# Notebook: a minibinder on a DUF3168 domain protein

## The covered surface

The binder covered a mostly β-stranded patch of its target, a DUF3168 domain-containing protein from Vibrio. The patch mixes aromatic and aliphatic side chains with two arginines and a glutamate, and loops border it. These effects were computed: a structure prediction model's score for the interface, not a laboratory assay, settled each outcome, and the structures were modelled too.

Target sequence: MSEQLKAWIESLLDIKYQYSMGAWVDNETVQYMCAIYNMGGAPVDVDTRRPRFRILLVGPVNGRQFGATLLSDIELLIQESIDGTVPCGAAAIRAMTEPSGVGYTEENRPFVSVDFQLTY

Starting design, a 91-residue minibinder: SLLRKERYKFDGFSFIFELEQDGYGNAIVMALAFPASIKEEDPGDNRIQFLRQVDKKNLSQKEIDEIMSKDSEIIQRMMRGAKKHYLEENN

Folding the sequences together gives this model.
Amino acid sequence: MSEQLKAWIESLLDIKYQYSMGAWVDNETVQYMCAIYNMGGAPVDVDTRRPRFRILLVGPVNGRQFGATLLSDIELLIQESIDGTVPCGAAAIRAMTEPSGVGYTEENRPFVSVDFQLTY
Amino acid sequence: SLLRKERYKFDGFSFIFELEQDGYGNAIVMALAFPASIKEEDPGDNRIQFLRQVDKKNLSQKEIDEIMSKDSEIIQRMMRGAKKHYLEENN
């Protein structure tokens, strides 16, 4: 399920993010990272599963000026979730929140996040 | 899942810290920082998020307590880092 979500994100974004399932390994030579956290889902229903994922887009070390680029990419994913394609095998994808404002990691990288819920 | 939530004040700022662990056992500390004069329930542009990865996986209860203590290195560095960030943004 997270692999299909990764593929969906990757197909939509021009920037070549380094993807990780959960935490990334910080490397100064990698400018852009996308972490996909499995946040769990609603209680299992007999015929429906609704897993929830947190997507973090992370920019360059000391790259405050690139926060707007991350926001633009997050908005593109949200727009696609509203009126575009869905990840392979999902019936639906929904943004659960507006994107966060630009935050910062301990390495002083800008990041933005959004939570998506998939329906299968 | 959310492992721990703490609220601290430091040097004129309020912080909401959340320690979350994903399905792979990876943990992150998320902080929402805002001036102490702003109430937690009031939306506004003065709130900034900070994030720090925890180097250890599958945290024990003792490790959770240590990490989320106000005096922990992680919490102290995040609070001081957030204040520095605010000073640079507003000055």
């Amino acid at each position: 399920m997270s692999e299909q979500l990764k593929a969906w994100i990757e197909s939509l974004l021009d920037i070549k993010y380094q993807y990780s399932m959960g935490a990334w390994v910080d490397n100064e030579t990698v400018q852009y990272m996308c972490a996909i956290y499995n946040m769990g889902g609603a209680p299992v229903d007999v015929d429906t599963r609704r897993p929830r994922f947190r997507i973090l887009l992370v920019g360059p070390v000391n790259g405050r000026q690139f926060g707007a680029t991350l926001l633009s990419d997050i908005e593109l994913l949200i727009q696609e979730s509203i009126d575009g394609t869905v990840p392979c095998g999902a019936a639906a994808i929904r943004a659960m929140t507006e994107p966060s404002g630009v935050g910062y990691t301990e390495e002083n990288r800008p990041f933005v996040s959004v939570d998506f819920q998939l329906t299968y | 899942s959310l492992l721990r939530k703490e609220r601290y004040k430091f040097d004129g700022f309020s912080f909401i810290f959340e320690l979350e662990q994903d399905g792979y056992g990876n943990a992150i500390v998320m902080a929402l920082a805002f001036p102490a004069s702003i109430k937690e329930e009031d939306p506004g542009d003065n709130r900034i998020q900070f994030l720090r990865q925890v180097d250890k996986k599958n945290l024990s209860q003792k490790e959770i307590d240590e990490i989320m203590s106000k005096d922990s290195e992680i919490i102290q560095r995040m609070m001081r880092g957030a204040k520095k960030h605010y000073l640079e943004e507003n000055n």

In the starting model, the binder's fourth strand ran through the middle of the contact. Its Leu51 sat against target Leu56 and Phe111, Gln49 and Leu51 shared backbone hydrogen bonds with target Tyr104, and Gln53 reached target Ala23 and Trp24. On the second strand, Glu20 paired with target Arg54 and Asp22 touched target Tyr37. From the second helix, Glu88 and Glu89 formed salt bridges with target Arg64. This design was the first parent.

## The central strand and the Asn38 edge

The first mutant carried Leu51→Tyr. Binding-wise, it was predicted to be severely impaired, and the parent stayed. Leu51 had filled an apolar spot between target Leu56 and Phe111; with Tyr51 the model settled on no reliable arrangement. Tyrosine's greater bulk and its polar hydroxyl probably suited that spot poorly.

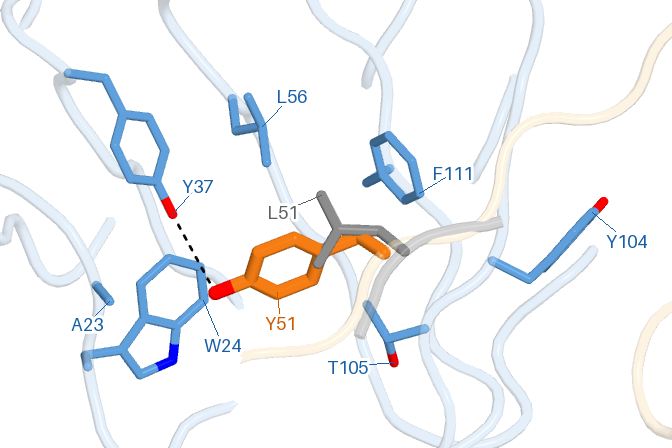
Close-up of Leu51→Tyr with target Leu56, Tyr104 and Phe111; the old side chain is gray, the new one orange and the target's residues blue. Dashes in these pictures mark polar contacts in a single prediction; the text goes by what most predictions agree on, which may be fewer bonds.

The next mutant carried Gly23→Leu, in a binder loop. Introduced into the parent, it produced a predicted gain in binding, and it was carried forward. Gly23 had only grazed target Asn38. Leu23 lay against target Asn38 and Gly40, and its backbone hydrogen-bonded with that of Asn38. The likely benefit was a side chain where glycine had none.

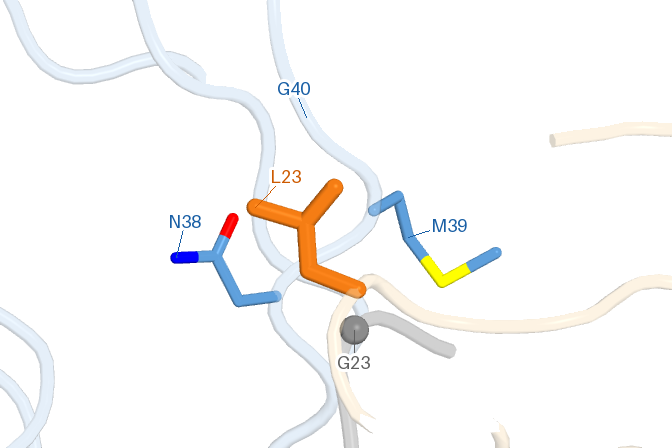
Close-up of Gly23→Leu with target Asn38, Met39 and Gly40.

Leu23→Ala + Leu51→Gln + Gln53→Phe came next. With all three in the binder, predicted affinity fell sharply, and the parent was kept. No dependable pose emerged, so the contacts of Leu23, Leu51 and Gln53 could not be followed. One plausible contributor was polar Gln51 in the apolar spot beside target Leu56 and Phe111, but the three edits were not separated.

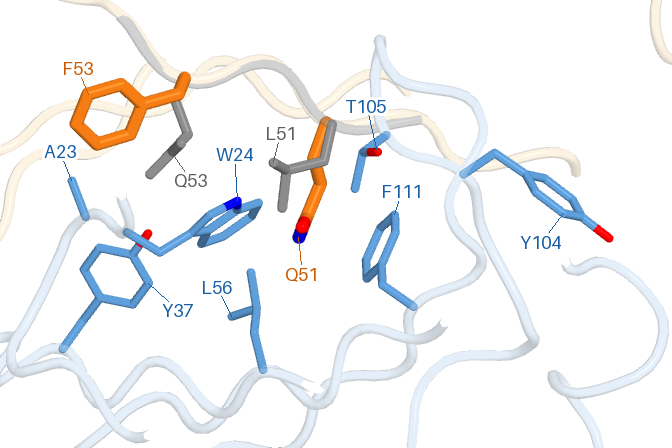
Close-up of Leu51→Gln and Gln53→Phe, laid onto the earlier design's pose, with target Trp24, Leu56 and Phe111.

## Aromatic neighbours: Tyr37 and Tyr104

Ile28→Trp changed the third strand. Binding-wise, this mutant was predicted to be improved, and Trp28 joined the parent. Ile28 had touched target Tyr37 alone; Trp28 covered both Tyr37 and Met39. Its larger aromatic surface plausibly suited these neighbours, even though the salt bridge from binder Glu89 to target Arg64 was absent from this model.

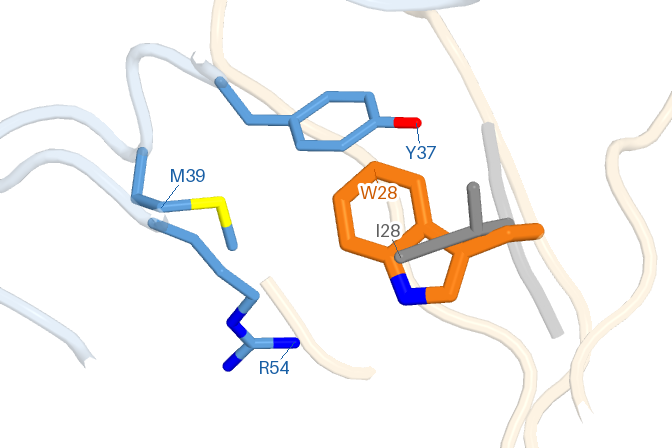
Close-up of Ile28→Trp with target Tyr37, Met39 and Arg54.

Phe50→Tyr + Leu51→Met altered adjacent residues on the fourth strand. Introduced together into the parent, they produced a predicted gain in binding, and both were kept. Phe50 had touched target Tyr104; Tyr50 also reached Thr105 and Glu106. Met51 kept Leu51's contacts with Leu56 and Phe111 and added Trp24 and Thr105. Wider contact from both side chains probably helped, but the pair left no way to divide the credit. The Glu89 salt bridge to Arg64 also returned.

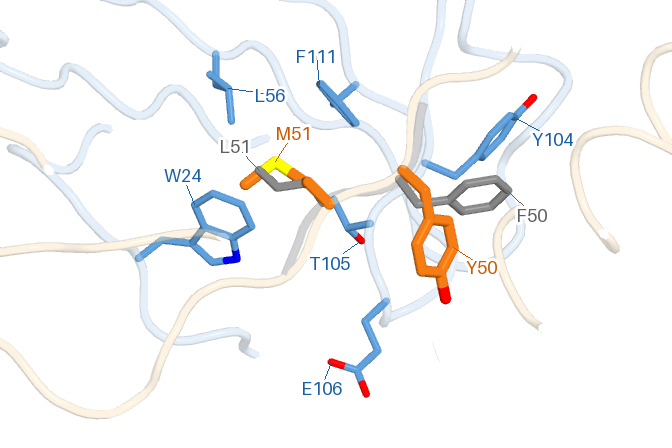
Close-up of Phe50→Tyr and Leu51→Met with target Trp24, Tyr104, Thr105, Glu106 and Phe111.

## The Glu106 and Arg64 sides

Arg52→Met replaced a charged side chain on the fourth strand. With it in the binder, predicted affinity held, and the parent stayed. Arg52 had formed a salt bridge with target Glu106; Met52 lost that pairing but still lay against the same residue. The remaining contact may have offset the lost charge pairing.

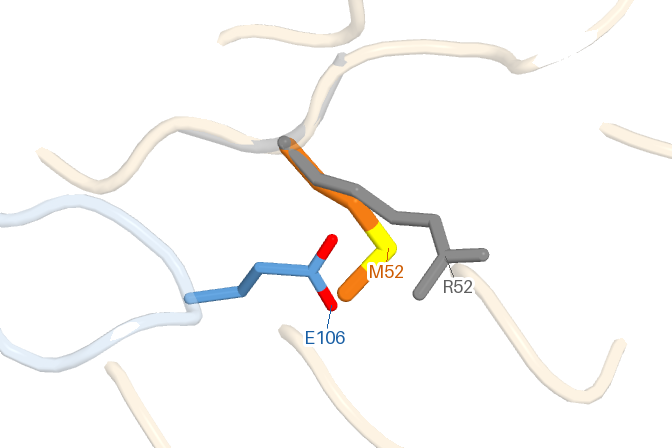
Close-up of Arg52→Met with target Glu106.

His85→Asn lay on the second helix. Binding-wise, the mutant was predicted to be unchanged, so His85 remained. His85 had rested on target Tyr104 and hydrogen-bonded to Asn108. Asn85 kept the Tyr104 contact and hydrogen-bonded to Arg64 instead. One polar interaction seems to have stood in for another.

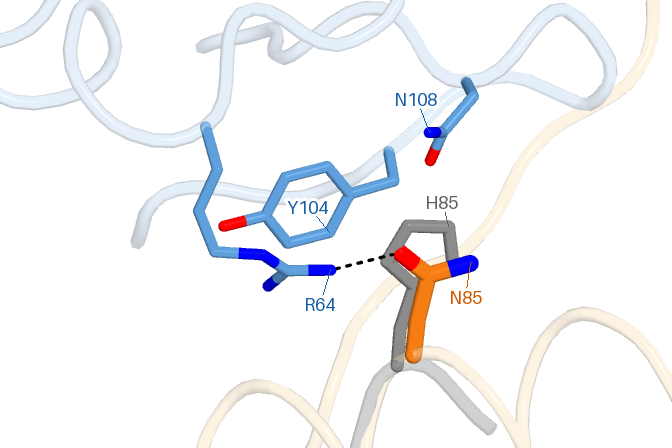
Close-up of His85→Asn with target Arg64, Tyr104 and Asn108.

## Across the sheet, from Asp22 to the first residue

Asp22→Lys + Glu89→Leu changed a strand residue and a helix residue. Introduced into the parent, the pair produced a large predicted loss in binding and was dropped. Asp22 had touched target Tyr37, while Glu89 had bridged to Arg64 and hydrogen-bonded to Tyr104. The mutant gave no trustworthy pose. Losing two negative charges on a surface that includes arginines probably hurt, though neither edit could be blamed alone.

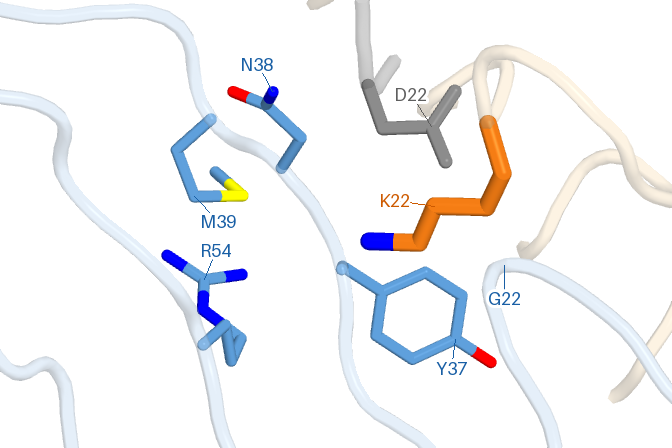
Close-up of Asp22→Lys with target Tyr37, Met39 and Arg54.

Asp22→Ile + Met51→Asp + Arg52→Lys followed. With these in the binder, predicted affinity fell steeply, and the parent stood. Again the model found no convincing placement. Met51 had been surrounded by target Trp24, Leu56, Thr105 and Phe111, where a charged aspartate would be expected to fit badly. That makes Asp51 a strong suspect, not a proven cause.

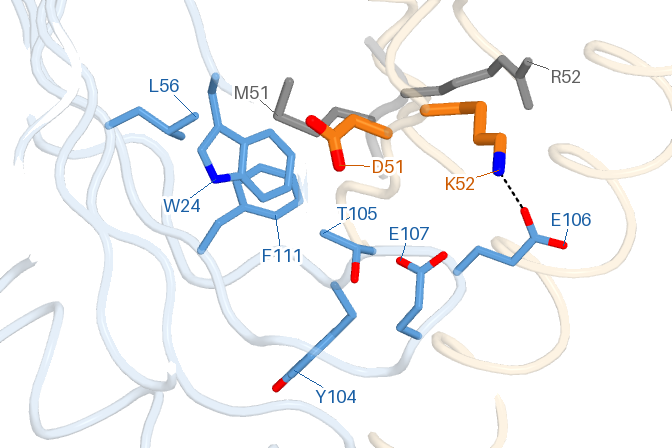
Close-up of Met51→Asp and Arg52→Lys with target Trp24, Leu56, Glu106 and Phe111.

Ser1→Met altered the start of the first strand. Binding-wise, the mutant was predicted to be unchanged, and the parent kept Ser1. Both residues made only marginal contact with target Met39, so the swap probably had little interface to affect.

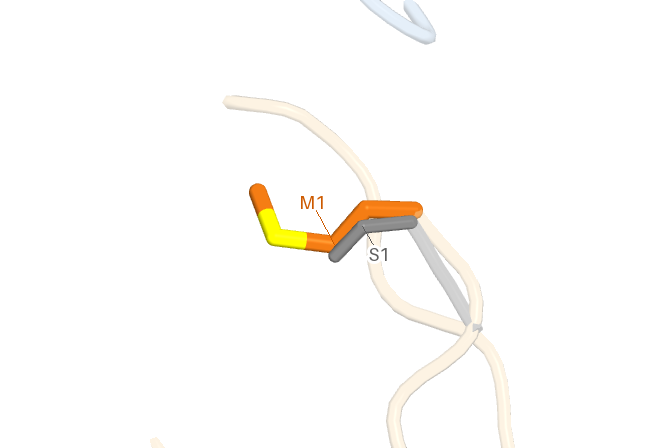
Close-up of Ser1→Met, with no target residue close enough to be drawn.

## Loop and strands near Asn38

Leu23→Glu + Tyr50→Phe + Gln53→Asn formed the next mutant. Introduced into the parent, they produced a large predicted loss in binding and were not retained. Glu23 kept Leu23's contacts with target Asn38 and Gly40. Phe50 retained Tyr104 but lost Thr105 and Glu106, while Asn53 lost Gln53's hydrogen bond to the backbone of target Trp24 and only skimmed its neighbours. Asparagine's shorter side chain may have contributed, but the edits came together.

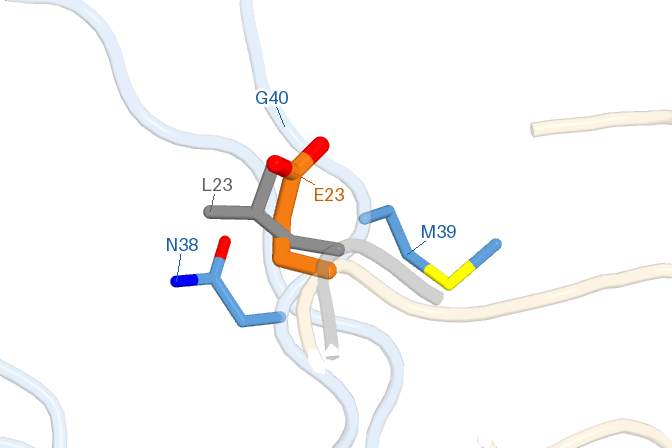
Close-up of Leu23→Glu with target Asn38, Met39 and Gly40.

Asp22→Thr + Glu88→Asp paired the second strand with the second helix. With both in the binder, predicted affinity fell far below the parent's, and the parent remained. Thr22 touched target Tyr37 and Met39, one residue more than Asp22 had. Asp88 lost the backbone hydrogen bond that Glu88 had made to Arg64, and Trp28 lost its contact with Met39. These modest shifts did not clearly explain so large a drop.

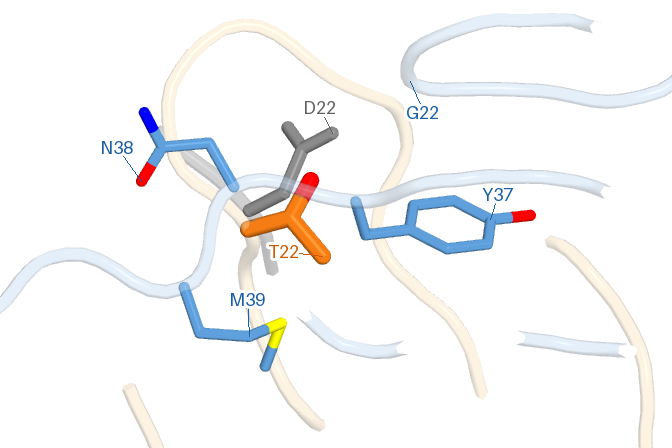
Close-up of Asp22→Thr with target Gly22, Tyr37, Asn38 and Met39.

Leu23→Arg tested the loop position by itself. Binding-wise, the mutant was predicted to be unchanged, and Leu23 stayed. Arg23 kept the backbone hydrogen bond and side-chain contact with target Asn38 but gave up Gly40. Arginine is also long, which may be why it served about as well as leucine.

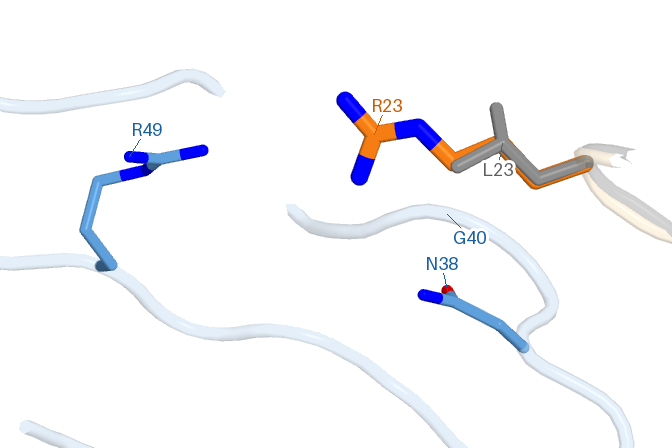
Close-up of Leu23→Arg with target Asn38, Gly40 and Arg49.

Leu23→Pro + Tyr24→His + Arg52→Met came next. Introduced into the parent, they produced a large predicted loss in binding and were discarded. Pro23 still touched target Asn38 but lost the backbone hydrogen bond, His24 made less contact with Asn38 than Tyr24 had, and Asp22 came away from Tyr37. Arg52→Met had been neutral alone, so suspicion fell on the loop edits or the combination; proline's reduced capacity for backbone hydrogen bonding was a likely factor.

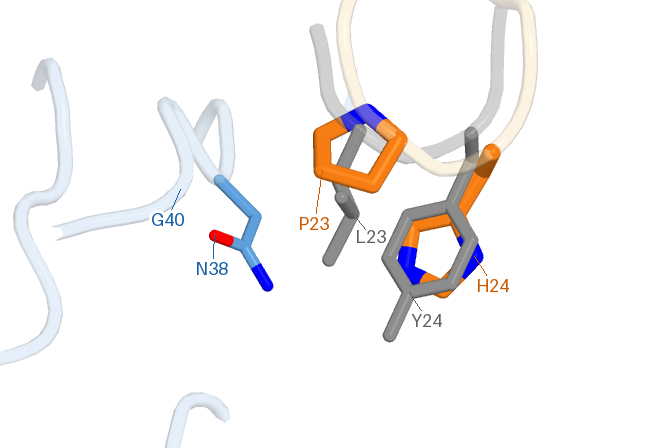
Close-up of Leu23→Pro and Tyr24→His with target Asn38 and Gly40.

## The helix over Arg64, and the strand beside it

His85→Leu returned to the second helix. With it in the binder, predicted affinity held, and His85 stayed in the parent. Leu85 kept the contact with target Tyr104 but lost the hydrogen bond to Asn108. Retained apolar contact may have compensated.

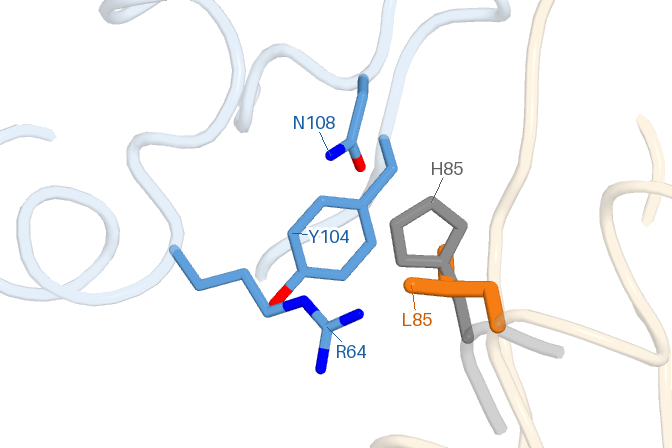
Close-up of His85→Leu with target Arg64, Tyr104 and Asn108.

Glu88→Trp was a drastic change of side chain. Binding-wise, the mutant was predicted to be unchanged, and Glu88 was retained. In both models the backbone of residue 88 hydrogen-bonded to target Arg64. Because the side chain did not make that bond, its identity probably mattered little here.

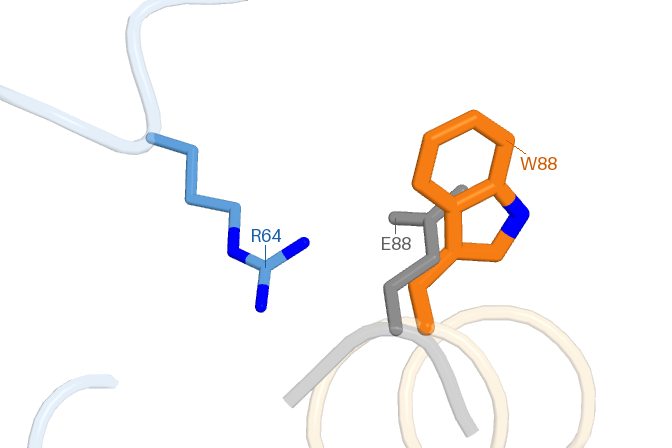
Close-up of Glu88→Trp with target Arg64.

Arg52→Met + Gln53→Asn affected neighbouring strand residues. Introduced into the parent, the pair produced a large predicted loss in binding and was dropped. Met52 still touched target Glu106, but Asn53 lost the hydrogen bond to Trp24's backbone and most of Gln53's contact with Ala23 and Trp24. Since Arg52→Met alone had been neutral, the loss pointed to shorter Asn53 or to the combination.

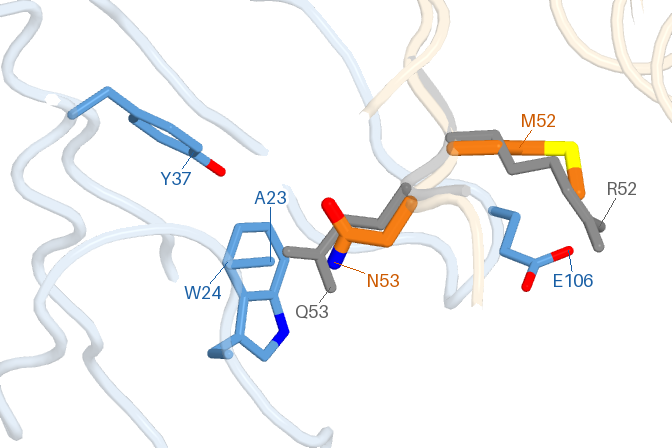
Close-up of Arg52→Met and Gln53→Asn with target Ala23, Trp24, Tyr37 and Glu106.

Glu88→Asp was then made alone. With it in the binder, predicted affinity held, and the parent was unchanged. Asp88 kept the backbone hydrogen bond to target Arg64 and the negative charge. The earlier failure of Asp22→Thr + Glu88→Asp therefore pointed to Thr22, or to the two edits acting together.

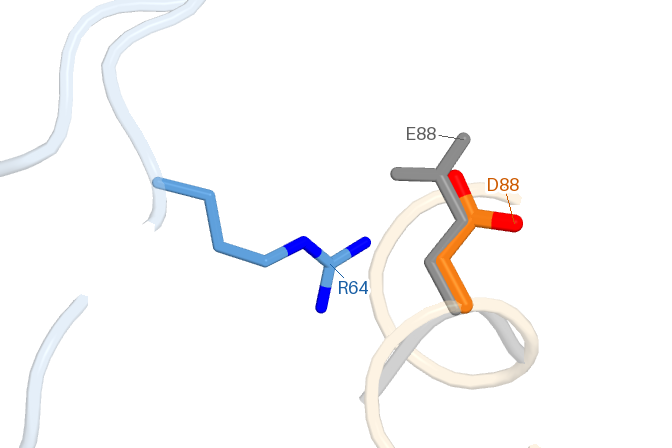
Close-up of Glu88→Asp with target Arg64.

## Strand and helix together

Arg47→Tyr + Arg52→Met + His85→Ile spanned a loop, the fourth strand and the second helix. Binding-wise, this mutant was predicted to be improved, and all three edits were carried forward. Residue 47 had no steady target contact before or after. Met52 kept touching target Glu106 without the salt bridge. Ile85 lost His85's hydrogen bond to Asn108 but lay against both Arg64 and Tyr104, while Gln49 gained contacts with Gly103 and Phe111 and a hydrogen bond to Gly101's backbone. Added apolar contact from Ile85 may have helped, but the gain belonged to the set.

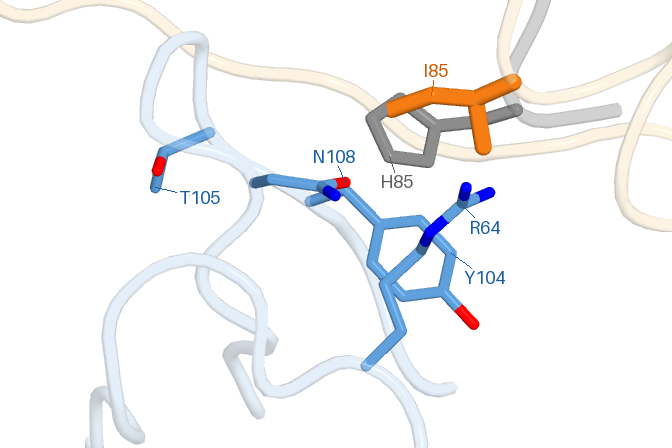
Close-up of His85→Ile with target Arg64, Tyr104, Thr105 and Asn108.

That mutant was the best design overall, and its predicted binding was far better than the starting design's. It combined Leu23, Trp28, Tyr47, Tyr50, Met51, Met52 and Ile85.

Final design: SLLRKERYKFDGFSFIFELEQDLYGNAWVMALAFPASIKEEDPGDNYIQYMMQVDKKNLSQKEIDEIMSKDSEIIQRMMRGAKKIYLEENN

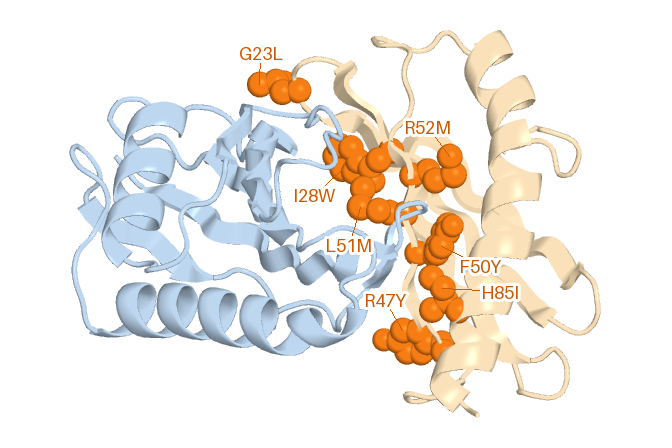
The whole final complex, with the target pale blue, the binder pale orange and the side chains that differ from the start shown as orange spheres.

## What this target wants from a binder

The predictions favored an apolar residue at binder position 51, facing target Leu56 and Phe111. Leucine and methionine served there; tyrosine failed alone, and glutamine and aspartate appeared only in failed combinations. Beside it, Tyr50 did well together with Met51, though its own share was unknown. Position 28 favored a broad aromatic side chain against Tyr37 and Met39.

Gln53 looked worth keeping for its reach to Trp24, and shortening it to asparagine looked risky. Asp22 also looked worth keeping: every mutant that replaced it did badly, although always alongside other edits and without a full explanation from the contacts. At position 23, a long side chain, leucine or arginine, was favored over glycine, while proline was suspect.

Other positions were more forgiving. Single edits at 1, 52, 85 and 88 left predicted binding about level, so Glu106 did not appear to require a salt bridge from residue 52. Isoleucine at 85 was promising only as part of a set. Glu89, which paired with Arg64, was never tested alone, so keeping it is the cautious choice. Overall, the predictions favored apolar and aromatic contact at the center, a well-reaching glutamine at its edge, and care before removing acidic residues near the target's arginines.